# Substitutions in a nanobody designed against the mRNA interferase YoeB

A loop phenylalanine, set among leucines and basic side chains, marked the site studied on the mRNA interferase YoeB from the Parcubacteria group. The site also took in neighbouring strands and a helix.

Target sequence: MTVYYHPHFQRSWRRLDRQIRERVEEKVALFRRDPFHIRLDTHRLHGKLKRFWSFSVDGRYRILFEFLDKTKTEAVFLDVGDHRIYR

Starting nanobody (VHH): QLQLVETGGGLVKPGGSLRLSCVVSGFLDDDYHYAWVRQAPGKELEWVSDILAILGLIYYADSVKGRFTISTDNAKNTLYLQMSSLKPEDTAVYYCARRDGVTGRTPAYWGQGTQVTVSS

In silico complex, binder last:
């Protein structure tokens, strides 16, 4: 699994506390091995946002991403933040 | 086939402003990434700005932050780049593109470009 980081993700990631950044790194490593691992709670967004996906970092933070191909071998991370960042 | 046509380039003095437009021949879908890229004489392509409108995600290169504004008008299928406080180093051919969210990959769809020249 190849992961790319959008510049917006990088800015959001830099604003996170060090402890949360460490959890992000752990969950990203898990995502690279198995993007649908049960601990990630990976799911597709609904409605107009159905091209986009998210997975859990912890109980408060999620990573917003999209797959770059139909075989789901590449992904780009778009944002990380509180799960209420969607409208 | 998807076509992107840039307009609005020209010669402008330092400190001036220009607005570039990019008309998409098909649909300008707000769930795709659209970008402005530029190439100065003898230099590599530089990713100037990127927008994913449906999520409100906007990126600017450090070299243009605070001076350039990217936007879309879906009703007109048009992507814009408002440029202000222009400098000689902004001289380049400017291209609009539809791309994935990965900077540094060549876009599958991009236009012919429009020349911007900033000179006294």
């Amino acid at each position: 699994m190849t992961v790319y980081y959008h510049p917006h993700f990088q800015r959001s990631w830099r604003r996170l506390d060090r402890q949360i950044r460490e959890r992000v790194e752990e969950k990203v490593a898990l995502f690279r091995r198995d993007p649908f691992h049960i601990r990630l709670d990976t799911h597709r967004l609904h409605g107009k946002l159905k091209r986009f996906w998210s997975f859990s970092v912890d109980g408060r933070y999620r990573i917003l991403f999209e797959f770059l191909d139909k075989t789901k071998t590449e992904a780009v991370f778009l944002d990380v933040g509180d799960h209420r960042i969607y409208r | 086939q998807l076509q992107l046509v840039e307009t609005g380039g020209g010669l402008v003095k330092p400190g001036g402003s220009l607005r570039l437009s990019c008309v998409v021949s098909g649909f300008l879908d707000d769930d795709y990434h659209y970008a402005w890229v530029r190439q100065a004489p003898g230099k590599e392509l530089e990713w100037v700005s990127d927008i994913l409108a449906i999520l409100g995600l906007i990126y600017y290169a450090d070299s243009v932050k605070g001076r350039f504004t990217i936007s879309t008008d879906n009703a007109k299928n048009t992507l814009y780049l408002q440029m202000s406080s222009l400098k000689p180093e902004d001289t380049a051919v400017y291209y609009c593109a539809r791309r994935d969210g990965v900077t540094g990959r060549t876009p599958a769809y991009w236009g012919q470009g429009t020349q911007v020249t900033v000179s006294s």

All structures were predicted, and every change in binding was computed from them rather than measured. Numbering ran sequentially along each chain and followed no antibody scheme.

In the starting model, the binder's CDR2 residues L52, I54 and L55 gathered around target F52. CDR1 met target R51 and E66, while CDR3 reached target Y4, P7, E74 and V76. Each mutant was made from the running best, initially the starting design, and compared with it.

Mutant 1. According to the structural model, H33Y in CDR1 greatly decreased binding. The histidine had hydrogen-bonded to E66 on a target strand, and the mutant could not be placed reliably. The longer tyrosine may have been unable to reproduce that geometry.

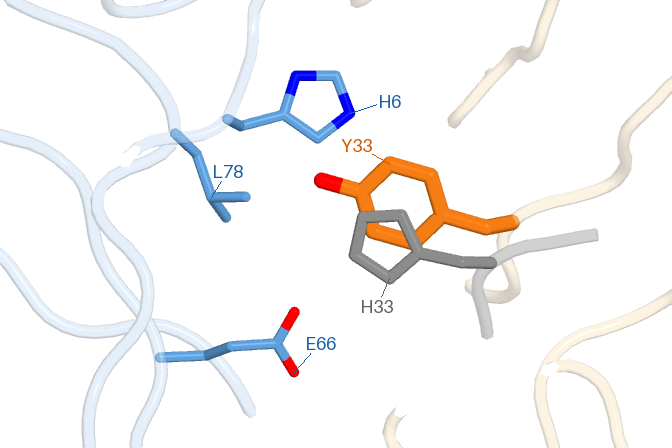
H33Y beside target H6, E66 and L78, with the old side chain in gray, the new one in orange and target residues in blue. Here and below, any dashes link polar atoms that lie close in one sampled model; a bond that most other predictions lack is treated as absent in the text.

Mutant 2. The substitution evaluated was L55M in CDR2, and the result was a far looser predicted binder than the running best. Leucine had rested against a hydrophobic patch formed by target L49, F52 and L64. No dependable pose emerged with methionine, whose flexible chain may have been costlier to hold in place.

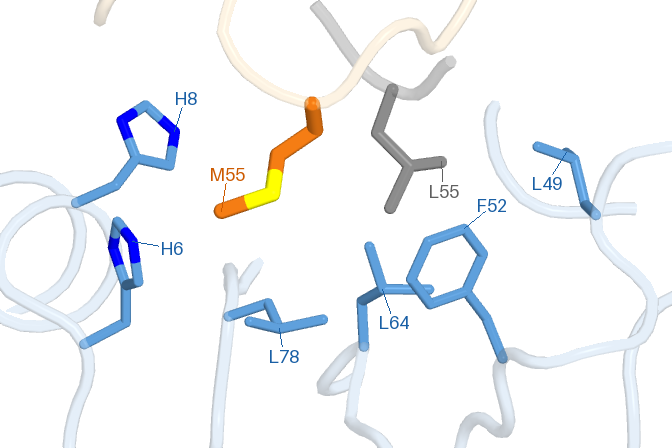
L55M with target L49, F52, L64 and L78.

Mutant 3. L55Y was predicted to be a large impairment. Leucine's contacts with target L49, F52 and L64 gave way to an uncertain pose. One possible cause was the tyrosine hydroxyl, which would find no partner among these nonpolar side chains.

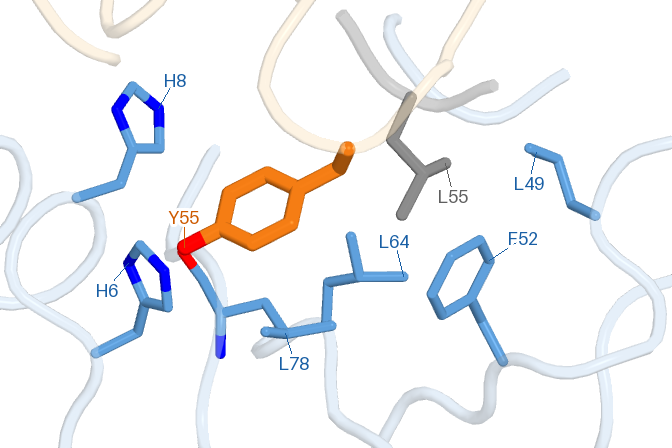
L55Y with target L49, F52, L64 and L78.

Mutant 4. In the model, T103S in CDR3 decreased binding. Threonine had lain against P7 in the target helix, whereas the serine mutant had no well-defined placement. Serine lacks threonine's methyl group, which plausibly suited the proline ring.

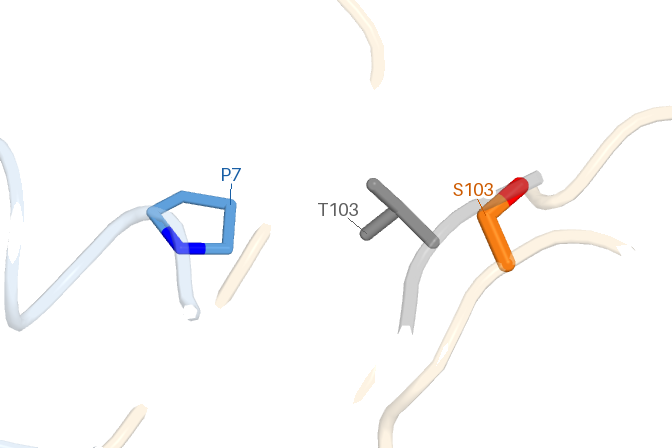
T103S beside target P7.

Mutant 5. With D31W in CDR1, the binder was expected to hold the target far more loosely. D31 had made a backbone hydrogen bond to target R51 and touched both R51 and F52. The new complex was poorly defined, perhaps because an indole was too large to sit so close to that loop.

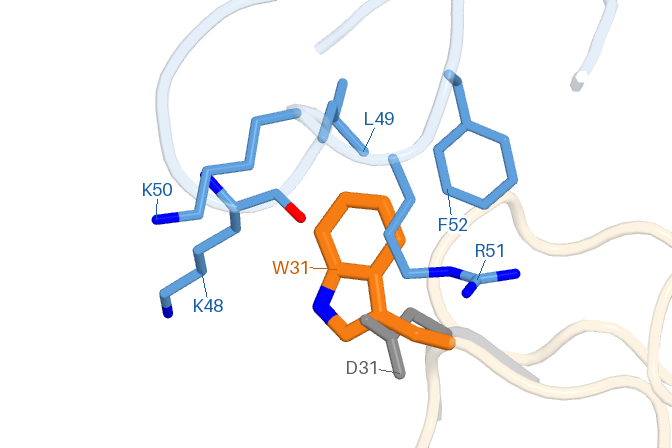
D31W laid onto the earlier design's pose, with target K48, R51 and F52.

Mutant 6. V102L in CDR3 was a probable impairment by computation. Valine had fitted against the target's strand residues Y4 and V76, and leucine's contacts could not be assigned with confidence. The position may have had little room for a longer side chain.

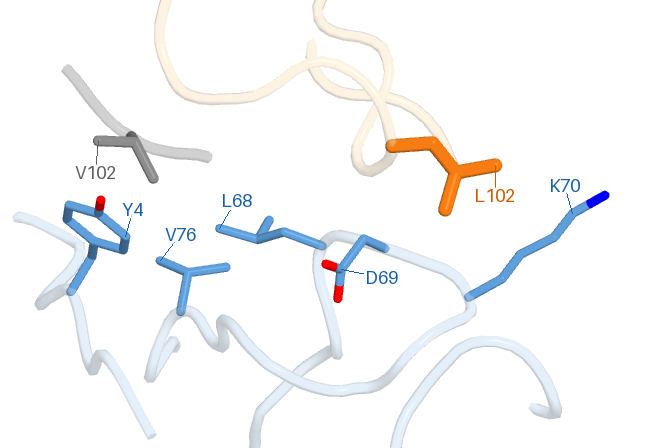
V102L laid onto the earlier design's pose, with target Y4, L68 and V76.

Mutant 7. According to the model, D31F together with I54Y sharply decreased binding. D31 had engaged target R51 and F52, and I54 in CDR2 had lain against target K48, L49 and F52. No reliable pose remained. Two new rings may have crowded the same loop, although their effects could not be separated.

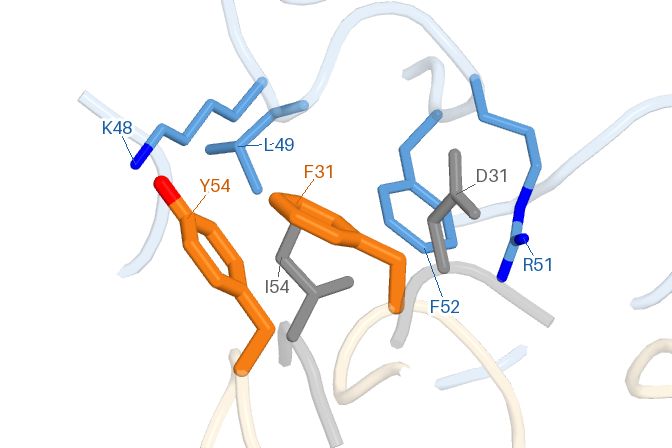
D31F and I54Y with target K48, L49, R51 and F52.

Mutant 8. Y32V in CDR1 and G101E in CDR3 were evaluated together and gave a much looser predicted binder. Y32 had leaned on target R51, while G101 had only grazed target H6 and V76. The mutant's placement was uncertain. Losing a ring beside the arginine, or adding a charged side chain where there had been none, could have been responsible.

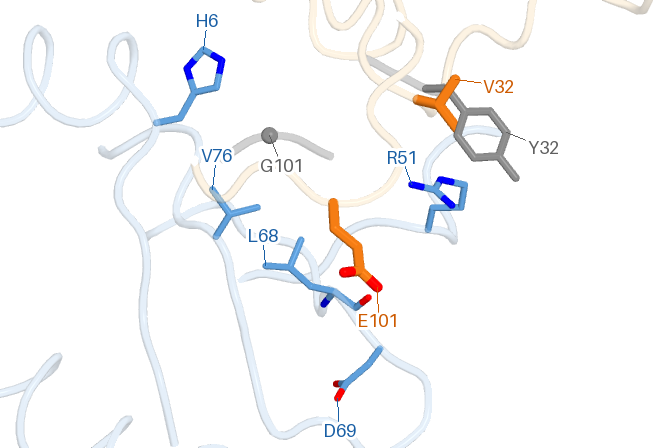
Y32V and G101E laid onto the earlier design's pose, with target H6, R51 and V76.

Mutant 9. D31T with H33A amounted to a predicted impairment. The original residues had tied CDR1 to target R51, F52 and E66, and the new pair yielded no trustworthy pose. Alanine could not replace the side-chain hydrogen bond to target E66, a plausible cost, but this mutant isolated neither substitution.

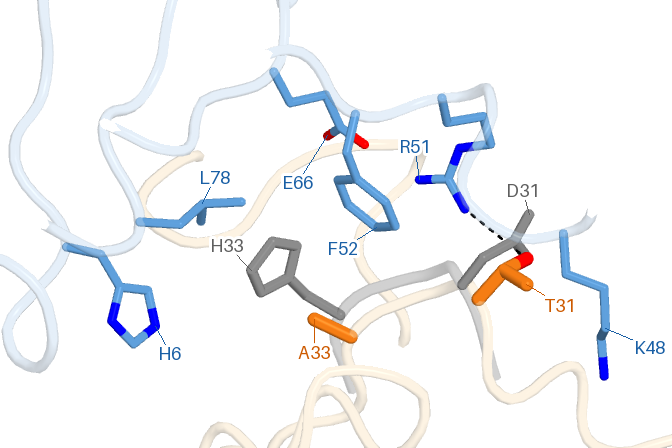
D31T and H33A with target R51, F52 and E66.

Mutant 10. The model indicated that L57I in CDR2 increased binding. Leucine had touched target H8 and L78, whereas isoleucine touched only H8, so the contacts did not explain the gain. Branching nearer the backbone may have steadied the binder's loop. L57I was carried forward into the running best.

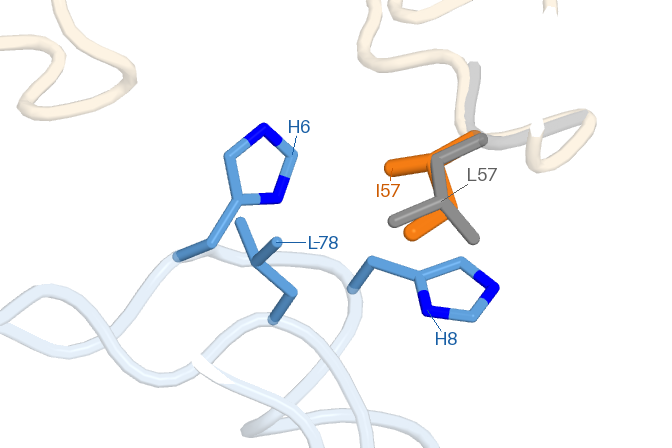
L57I with target H6, H8 and L78.

Mutant 11. G101I produced a far looser predicted binder than the running best. Glycine had just brushed target H6 and V76, and the isoleucine mutant could not be positioned with confidence. CDR3 may have needed glycine's small size or backbone freedom here.

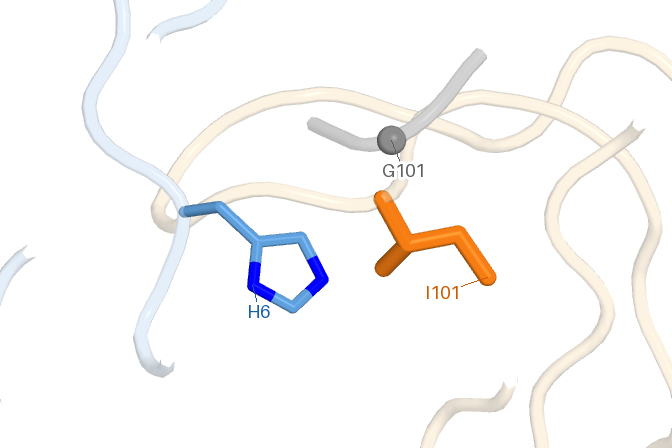
G101I beside target H6.

Mutant 12. D100Y in CDR3 was a probable impairment in the model. Aspartate and tyrosine both lay against target L68, so the larger ring found no new partner. The contacts left the decline unexplained.

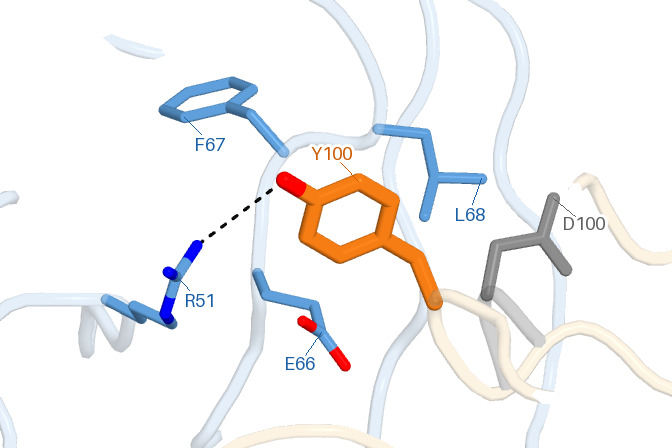
D100Y with target R51, E66, F67 and L68.

Mutant 13. According to the model, R105G in CDR3 greatly decreased binding. Arginine had formed a salt bridge with target E74 and a hydrogen bond to target Y4. Glycine could supply neither and may also have loosened the loop, consistent with the lack of a settled pose.

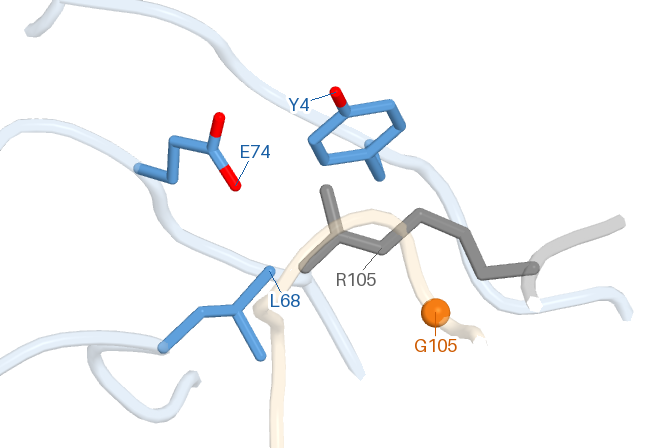
R105G laid onto the earlier design's pose, with target Y4, L68 and E74.

Mutant 14. When I54Q was evaluated, the resulting binder was predicted to be much looser. Isoleucine had nestled against target K48, L49 and F52, while the glutamine mutant had no dependable placement. A polar amide probably matched the leucine, the aromatic ring and the lysine's aliphatic stem poorly.

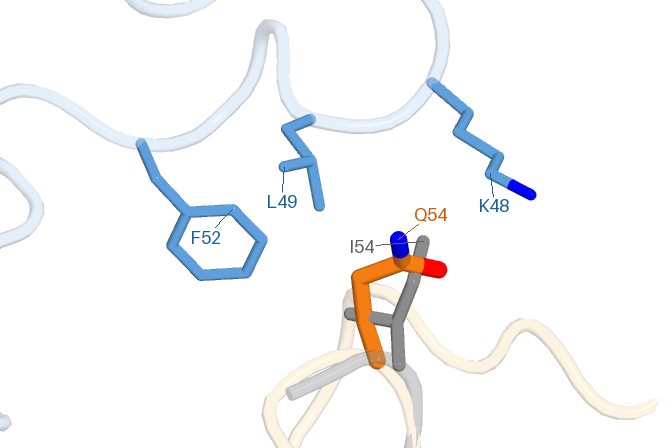
I54Q laid onto the earlier design's pose, with target K48, L49 and F52.

Mutant 15. V102I was computed to be an impairment. Isoleucine kept valine's contacts with target Y4 and V76 and also reached target L68, so lost contacts were not the explanation. Together with V102L, this suggested that even one extra carbon fitted less well.

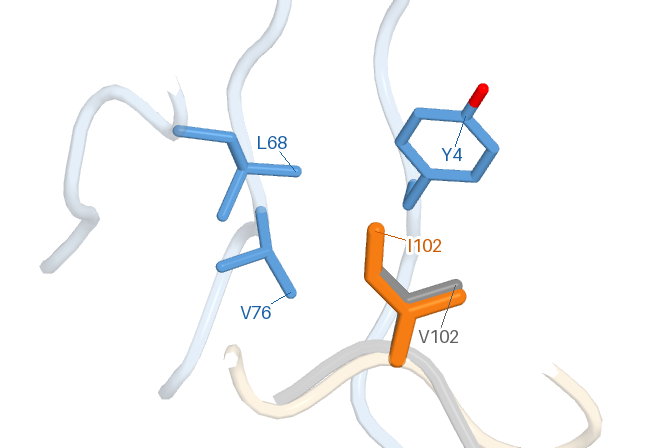
V102I with target Y4, L68 and V76.

Mutant 16. In the model, D31T combined with I58Y in CDR2 increased binding. T31 kept the backbone hydrogen bond to target R51 and the contact with target F52, but no longer packed against R51. I58 had scarcely reached R11 in the target helix, whereas Y58 made a backbone hydrogen bond to it. That bond may have helped, although neither substitution was tested alone. Both joined L57I in the running best.

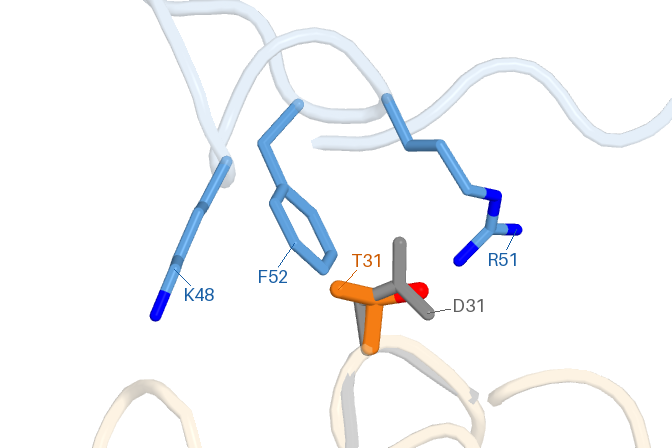
D31T with target K48, R51 and F52.

Mutant 17. The pair evaluated was H33F and G101R, and the predicted binder was looser than the running best. F33 lay against target H6 and L78 in place of histidine's hydrogen bond to target E66. Where glycine had skimmed target H6 and V76, R101 pressed against target E66 and R51, bringing two positive charges close together. Elsewhere, binder T31 and Y32 gained hydrogen bonds to target R51, and binder R99 gained a salt bridge with target E66. However, binder T31 and I54 lost contact with target F52, as did binder V102 with target Y4. Repulsion and lost packing may have outweighed the new polar contacts.

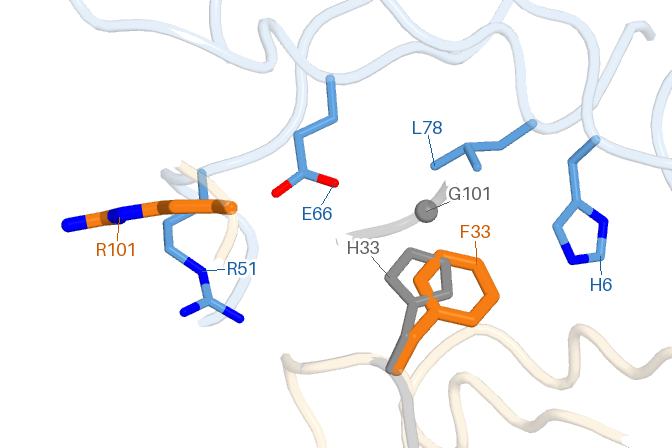
H33F and G101R, with the old binder laid onto the new pose, beside target H6, R51, E66 and L78.

Mutant 18. L55F was a predicted improvement. In the running best, leucine had touched target F52 and L64. Phenylalanine kept both and extended to target L45 and L49, while binder T31 gained a further hydrogen bond to target R51. A rigid, nonpolar ring appeared to fill this patch without methionine's flexibility or tyrosine's hydroxyl, although those two had been tested in the starting design. L55F was carried forward.

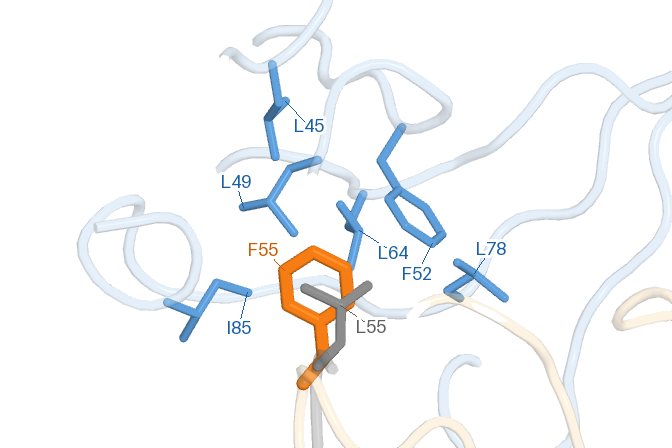
L55F with target L45, L49, F52 and L64.

Mutant 19. According to the model, the reversion I57L decreased binding. Both isomers touched target H8 and L78 in this background, so the contacts offered no explanation. The preference for isoleucine nevertheless agreed with mutant 10, and I57 was retained.

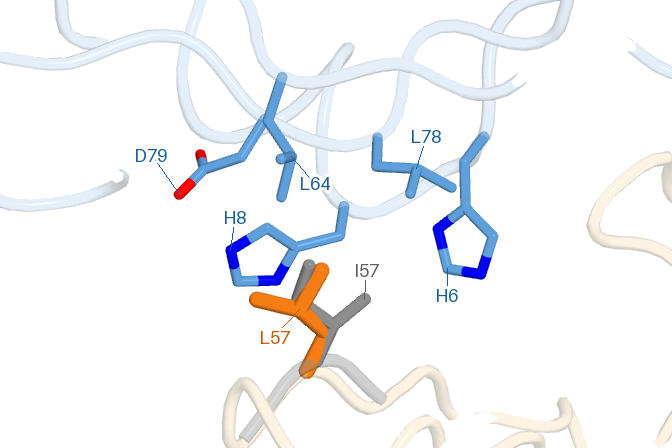
I57L with target H6, H8, L64, L78 and D79.

The best design overall was mutant 18, which carried D31T, L55F, L57I and I58Y. Its interface was modelled with confidence, and its predicted binding was far better than that of the starting design.

Final sequence: QLQLVETGGGLVKPGGSLRLSCVVSGFLDDTYHYAWVRQAPGKELEWVSDILAIFGIYYYADSVKGRFTISTDNAKNTLYLQMSSLKPEDTAVYYCARRDGVTGRTPAYWGQGTQVTVSS

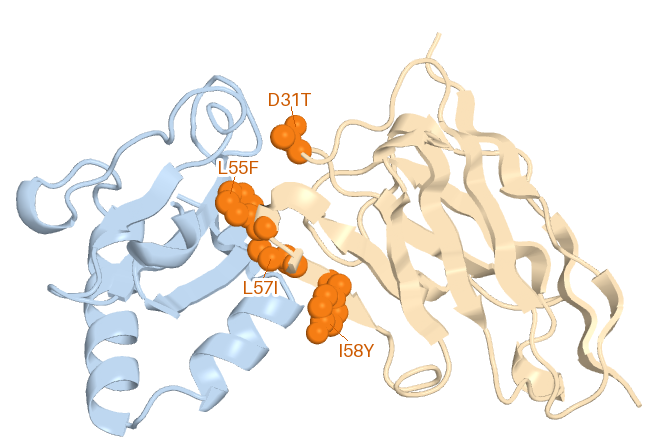
The final complex, with the target in pale blue, the binder in pale orange and side chains that differ from the start as orange spheres.

The predictions favored a nonpolar CDR2 face against the target's F52 loop and nearby strands. Binder F55 covered target L45, L49, F52 and L64, supported by binder L52 on target F52 and binder I54 on target K48 and L49. Isoleucine was preferred to leucine at binder position 57, against target H8 and L78. Binder T31 and Y58 were favored as a pair, making backbone hydrogen bonds to target R51 and R11, respectively.

Around this core, the predictions favored keeping binder H33 as a hydrogen-bond partner for target E66, binder R105 as a positive charge opposite target E74, and the compact binder V102 on target Y4 and V76. The final model also had a salt bridge from binder D30 to target K48 and a hydrogen bond from binder D50 to target H6, but neither position was varied.

The binder changes to avoid, on these predictions, were methionine or tyrosine at 55, a polar amide at 54, a bulky ring at 31 or 100, enlargement of G101 or V102, trimming of T103, and replacement of H33 or R105.